Student: The target is 2-C-methyl-D-erythritol 2,4-cyclodiphosphate synthase from the PVC group.

Target sequence: MRIGYGYDSHVFDAAKPLVLGGVLIPDAPGLKAHSDGDVLLHALIDALFGAIAHGDIGSHFPDADPRWAGADSTVLLAAAVAEVRSAGHEVENLDCTVICEKPRLRPHVDAIRARLSQLLSIPVGCVSVKGKTNEKMDDVGAGRGIVAHAVVLLR

Starting minibinder: QKEFEILLEEFEKARSDKEAMRTAFAFIALTLSEKARPYFGKKGSKRLREAYREVYDYALKTLESEDPEEIRKDRPEFRKLLKEFERALREQ

Structure prediction before any mutation:
């Protein structure tokens, strides 16, 4: 078995829609990124590459590569999952934390868990997503962006 | 169009209003988000964004409801919102 950990952060960009875990979240500003800004999927991709010791999301999907400009992060995730499977592993379970003051994540958790379950081909009972605020500390606590952490176990 | 009919069939088949709520929210997560995503950041997508929001908010409100009778009586509204979303998507 192998463990992987991933982290990502982005500042808000009100001109973009918010996508978290492959789910469009209405009535919230999106995140500034070269891709769609799905900070939760980015943290998960980072964790997957970490679990197979294949570097990080940035080394596989560089910002300078025009193939990924505006990319749907579910496509990047599918590529990362394919590499995990090529290395002879499968995802066992996933635990995520999303830190932001707004939007409140709790109402969206079930939709995000369902989407991640589909994207990873694992039971929804193997997907945990938690929302937290940063208690008004630092840039996230000031409402300037979103941070995501992901831990994945491979079998 | 076939995916929307499949959802409506599964929604009607649900043995409880909580099953119907979870089916709707899963459909939003698995299907509507994916279909709307290519257009959401583009000019002229305001109608689609509003239609998506309406379907999303309805499903979320239904999922949070403790009253099964309220959920059942609102099923025609879900069909209406879903048809509006489908139309807005086609106009893209």

Every structure and verdict on binding here is computed, not measured. How does the binder mutant Phe40→Asn/Tyr56→Lys fare?

Tutor: It is predicted to bind worse. In the parent sequence, loop residue Phe40 rests on target Pro17 and Leu24, while Tyr56 in helix 3 contacts target Val23 and Pro26 and hydrogen-bonds to His108. The mutant cannot be placed reliably, but losing both rings probably costs nonpolar packing.

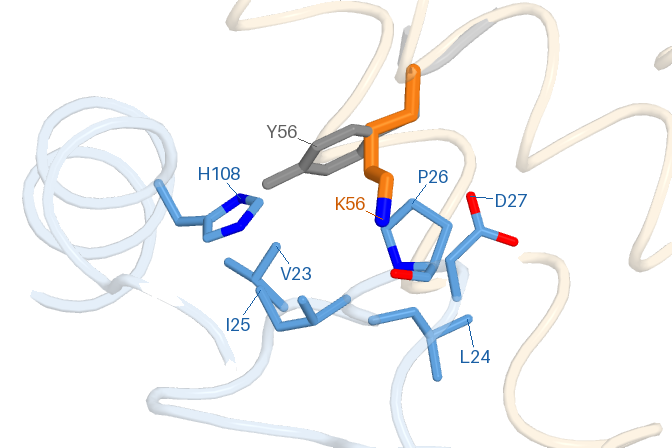
Tyr56→Lys overlaid on the parent's pose, with the old side chain gray, the new one orange, and target residues including Val23, Pro26 and His108 blue. In every panel, a dashed line is a polar contact in that particular model; some don't hold up in repeat predictions, and the text doesn't count them.

Student: What about Ala29→Val/Arg53→Pro?

Tutor: The modelled interface deteriorates, leaving no dependable pose. Ala29 in helix 2 has no steady contact, but Arg53 lies against target Pro26 and forms a salt bridge with Asp27. Proline removes that charge and may distort helix 3.

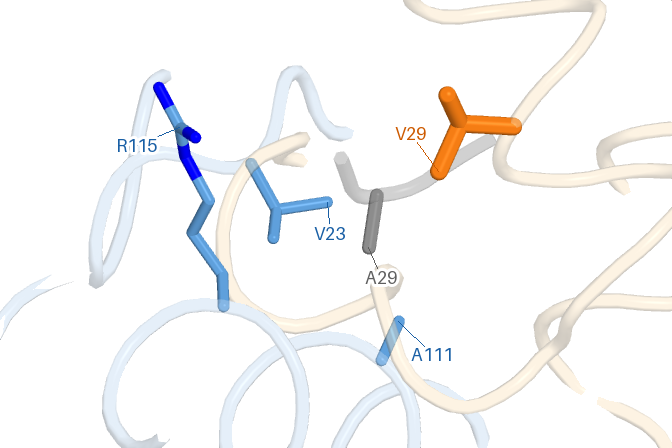
Ala29→Val overlaid on the parent's pose, with target Val23, Ala111 and Arg115.

Student: And Phe25→Tyr/Ala29→Asn?

Tutor: It scores level with the parent sequence, which stays. In helix 2, tyrosine rests on target Ala111 as phenylalanine does, and Asn29 only grazes target Val23 and Ala111.

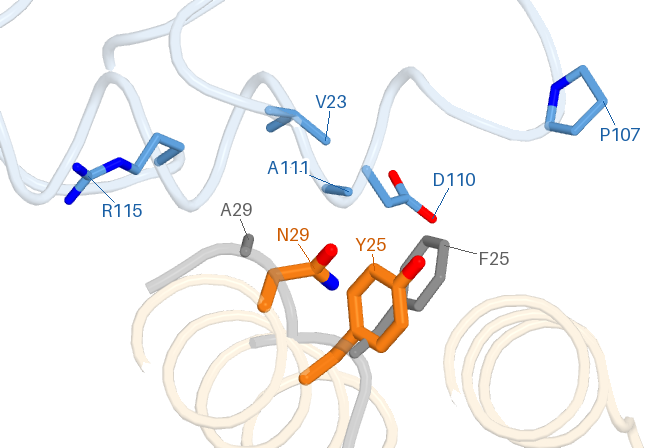
Phe25→Tyr/Ala29→Asn with target Val23, Asp110 and Ala111.

Student: What does Arg37→Leu/Tyr56→Arg do?

Tutor: Predicted binding weakens. The swaps remove the Tyr56 ring and the helix 2 arginine that pairs with target Asp36 and Asp72. The new pose is uncertain, and this mutant cannot separate the two losses.

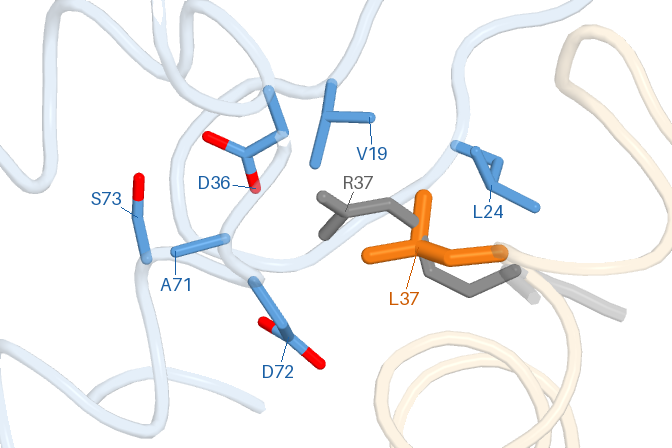
Arg37→Leu overlaid on the parent's pose, with target Val19, Asp36 and Asp72.

Student: How about Ser33→His/Glu34→Ser?

Tutor: It scores below the parent sequence. In helix 2, Ser33 hydrogen-bonds to the backbone of target Leu24, and Glu34 pairs with target Arg115. Histidine may be too bulky and serine lacks the charge, though neither is placed with confidence.

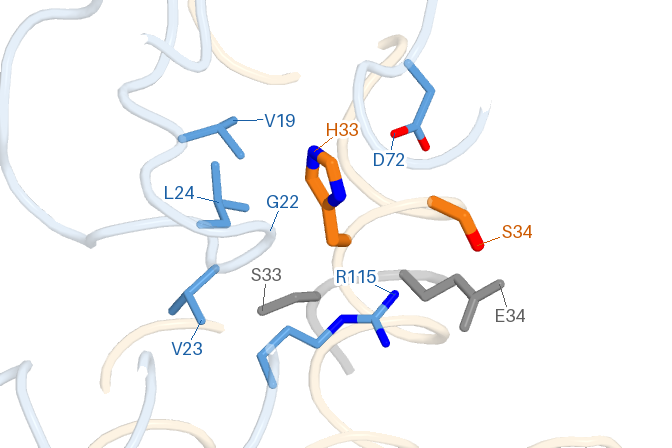
Ser33→His/Glu34→Ser with target Val23, Leu24 and Arg115.

Student: And Arg37→Pro/Tyr52→Asp?

Tutor: This mutant is predicted to bind worse, with an unsettled pose. Tyr52 in helix 3 covers target Leu24 and Pro26 and hydrogen-bonds to the Leu24 backbone. Aspartate probably suits that nonpolar patch poorly, while proline may disrupt helix 2.

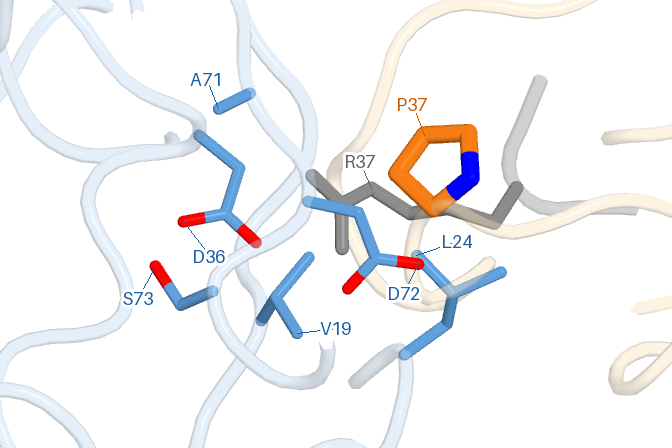
Arg37→Pro overlaid on the parent's pose, with target Val19, Asp36 and Asp72.

Student: What happens with Arg53→Asn/Glu64→Arg?

Tutor: Predicted binding hardly moves, and neither swap is kept. Asparagine cannot preserve the salt bridge to target Asp27, while Glu64, also in helix 3, has no steady contact to lose. That bridge may be dispensable, but an unreliable pose leaves doubt.

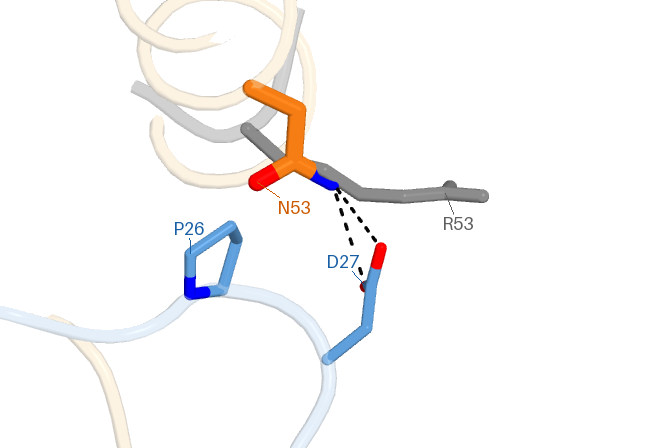
Arg53→Asn with target Pro26 and Asp27.

Student: And Phe25→Arg/Tyr52→Met?

Tutor: The modelled interface deteriorates, and the new contacts are unclear. Methionine lacks the hydroxyl to bond with the backbone of target Leu24, and arginine would bring charge beside target Ala111. Either could contribute.

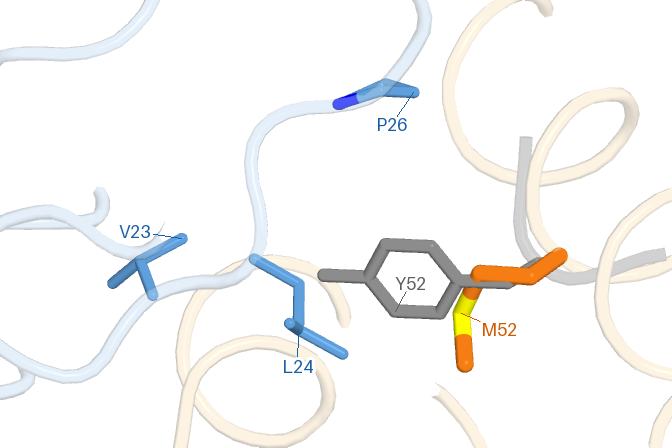
Tyr52→Met overlaid on the parent's pose, with target Val23, Leu24 and Pro26.

Student: How does Ala36→Arg/Tyr52→Asn compare?

Tutor: It is predicted to bind more weakly, without a trustworthy pose. Ala36 in helix 2 just brushes target Leu24. Arginine might crowd that spot, and asparagine is probably too short to replace the Tyr52 ring.

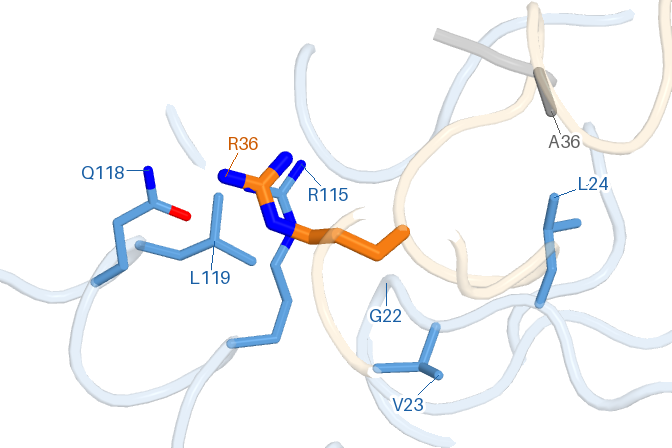
Ala36→Arg overlaid on the parent's pose, with target Gly22, Val23 and Leu24.

Student: What about Phe25→Met/Tyr58→Leu?

Tutor: The modelled interface improves, and this becomes the parent sequence. The contacts don't explain it: Met25 gives up the packing on target Ala111, and position 58 in helix 3 has no steady target contact before or after.

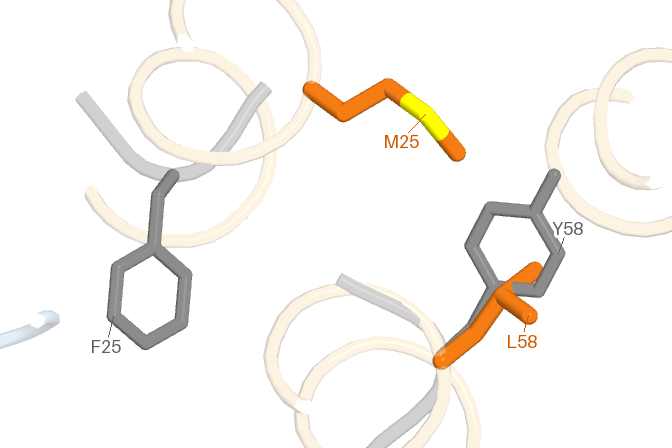
Phe25→Met/Tyr58→Leu with the old binder laid onto the new pose and no target residue close enough to draw.

Student: And Glu34→Pro/Tyr52→Arg?

Tutor: It scores far below the new parent sequence and cannot be positioned reliably. Proline forfeits the salt bridge to target Arg115 and may bend helix 2, while arginine probably substitutes poorly for the ring against target Leu24.

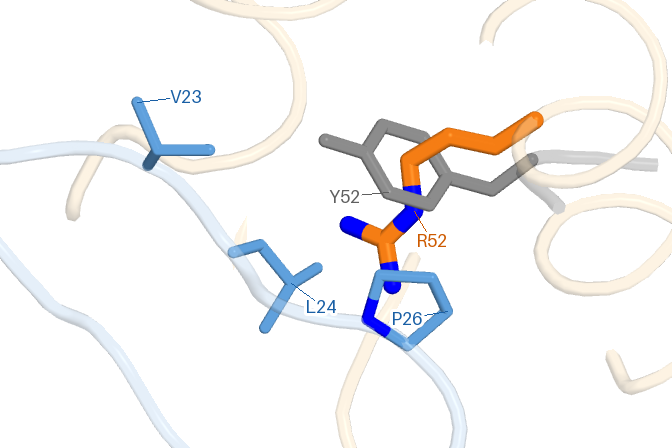
Tyr52→Arg overlaid on the parent's pose, with target Val23, Leu24 and Pro26.

Student: What does Leu30→Val do?

Tutor: The mutant is predicted to bind far more tightly and is carried forward. Like leucine, valine contacts target Ala111, Ala114 and Arg115. However, binder Phe27 now reaches target Ala114 and Val124, and binder Arg22 pairs with target Asp110. The shorter side chain plausibly lets helix 2 settle against the target helix. Some packing is lost, between binder Arg37 and target Asp36 and Asp72, and between binder Phe40 and target Pro17.

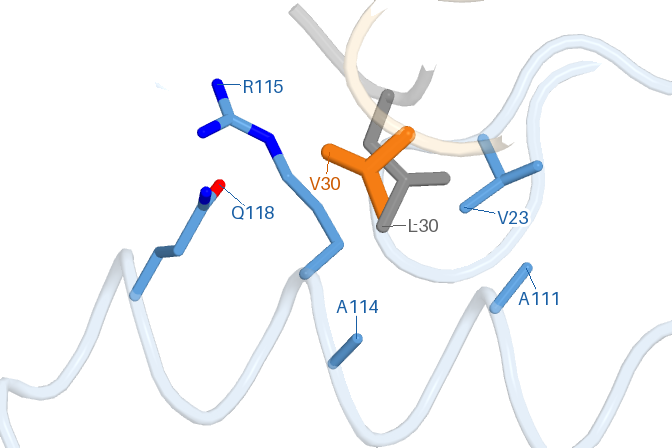
Leu30→Val with target Ala111, Ala114 and Arg115.

Student: How about Phe40→Tyr/Leu60→Thr?

Tutor: It scores above the parent sequence and replaces it. Tyr40 keeps the contact with target Leu24 and recovers Pro17, while Thr60 in helix 3 touches target Pro107 as leucine does. The recovered packing may help, but neither swap is tested alone.

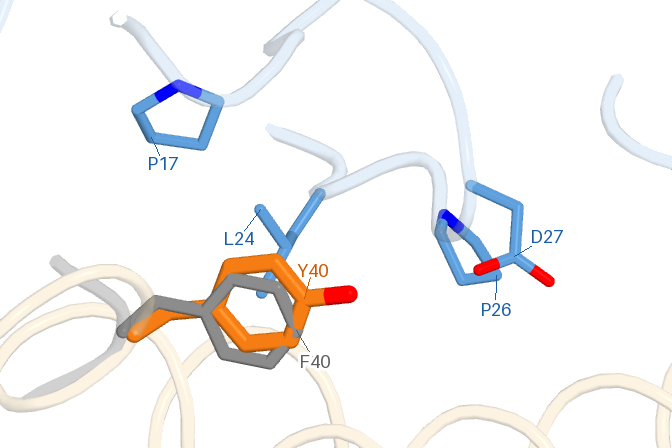
Phe40→Tyr with target Pro17 and Leu24.

Student: And Glu34→Gln?

Tutor: Predicted binding is essentially unchanged, so Glu34 stays. Glutamine still lies against target Arg115 without the salt bridge, suggesting the charge adds little here.

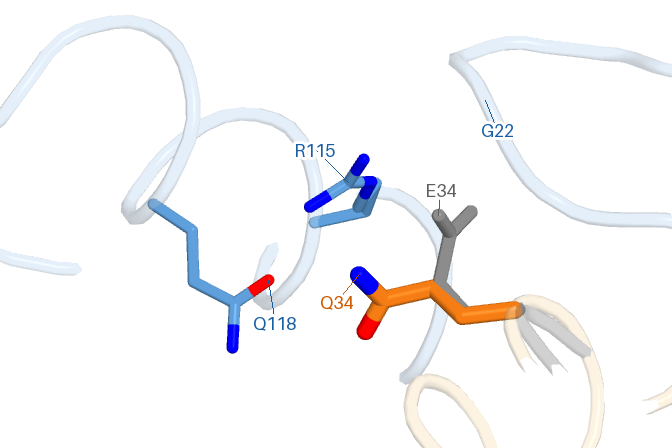
Glu34→Gln with target Gly22, Arg115 and Gln118.

Student: What happens with Val30→Leu/Glu64→Ala?

Tutor: The modelled interface deteriorates sharply. Leu30 retains only target Arg115, and Ala64 loses the glutamate's contact with target Pro107. Binder Ala26 and Phe27 also leave target Asp110 and Val124, respectively. Given the earlier single swap at position 30, leucine is the likelier cause, though alanine may contribute.

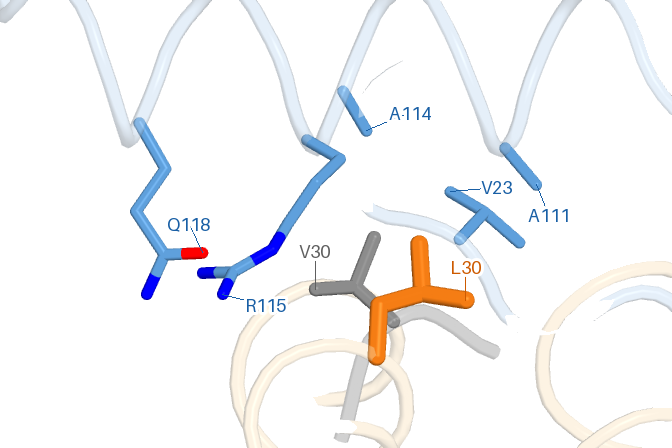
Val30→Leu with target Ala111, Ala114 and Arg115.

Student: And Ala26→Tyr/Tyr56→His?

Tutor: It is predicted to bind far worse. Ala26 sits against target Asp110, whereas Tyr26 merely skims target Ala114 and Gln118. Binder Phe27 loses target Ala114, Gln118 and Val124, although binder Val30 picks up Gln118. His56 keeps target Pro26 and the hydrogen bond to His108, but no longer packs against Val23 or His108. Both a displaced helix 2 and the smaller ring at 56 could matter.

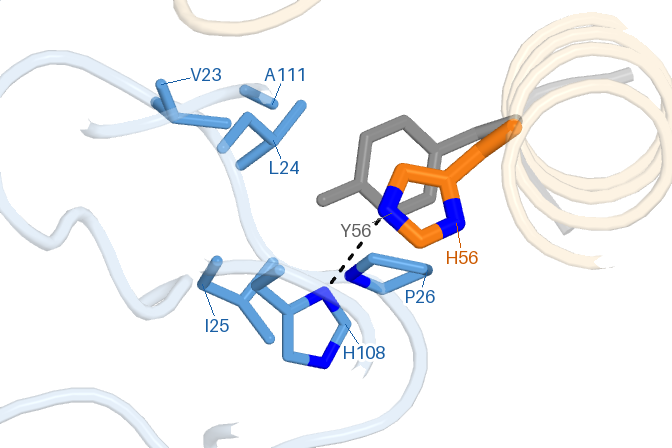
Tyr56→His with target Val23, Pro26 and His108.

Student: How does Arg37→Leu/Lys73→Arg fare?

Tutor: It scores about the same and is not adopted. Leu37 loses the salt bridges to target Asp36 and Asp72 but keeps Val19 and adds Leu24, so nonpolar packing may compensate. Binder position 73, in helix 4, makes no steady contact either way.

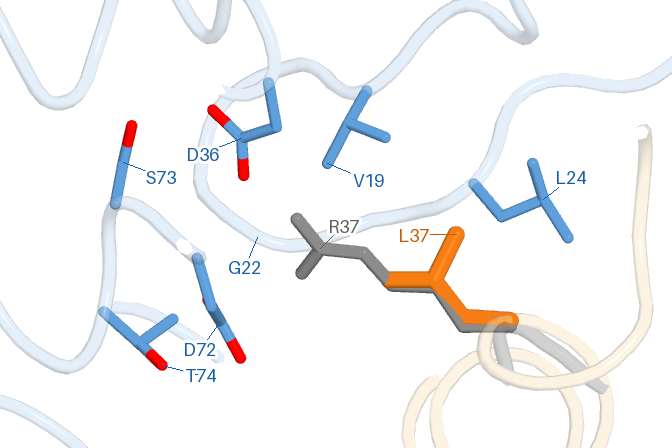
Arg37→Leu with target Val19, Leu24, Asp36 and Asp72.

Student: And Glu12→Asp/Arg37→Leu?

Tutor: Predicted binding again holds steady, and the parent sequence stays. Leu37 contacts target Val19 and Leu24, binder Phe27 loses target Val124, and position 12 in helix 1 remains without steady contacts. Leucine's repeated tolerance hints that Tyr56 is the costlier loss in Arg37→Leu/Tyr56→Arg, although that mutant has a different parent sequence.

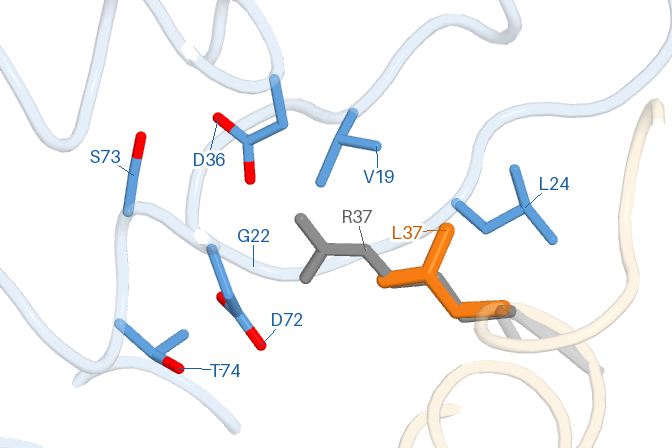
Arg37→Leu with target Val19, Leu24, Asp36 and Asp72.

Student: Which design is best overall?

Tutor: The one carrying Phe25→Met/Leu30→Val/Phe40→Tyr/Tyr58→Leu/Leu60→Thr. It is predicted to bind far better than the start, with a confidently modelled interface.

Its sequence: QKEFEILLEEFEKARSDKEAMRTAMAFIAVTLSEKARPYYGKKGSKRLREAYREVYDLATKTLESEDPEEIRKDRPEFRKLLKEFERALREQ

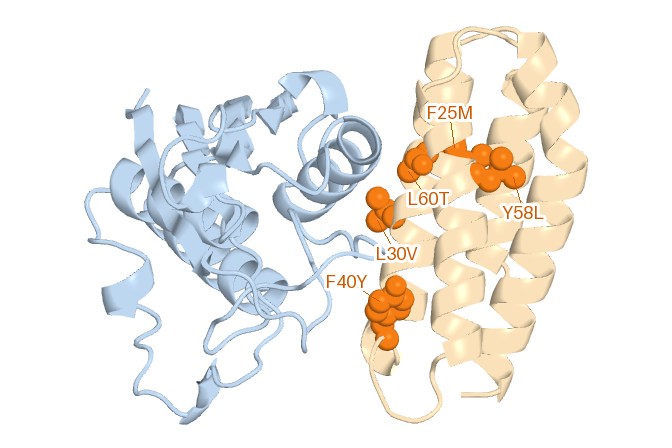
The whole final complex, with the target pale blue, the binder pale orange and side chains that differ from the start as orange spheres.

Student: What does this target want from a binder?

Tutor: The predictions favor a close fit against the target helix spanning Asp110 to Gln118. The clearest evidence is for compact, nonpolar valine at binder position 30, accompanied by small Ala26 and aromatic Phe27.

Along the target loop from Pro17 to Pro26, they favor binder tyrosines at 40, 52 and 56 for packing. Tyr52 and small Ser33 hydrogen-bond to the backbone of target Leu24, and Tyr56 to target His108. Salt bridges look more negotiable: the binder tolerates glutamine at 34, leucine at 37 and, less certainly, asparagine at 53.

The predictions argue against leucine at binder position 30. They also discourage prolines in the contacting helices, bulky residues at 26, 33 or 36, and replacing Tyr52 or Tyr56, though those warnings all rest on paired swaps.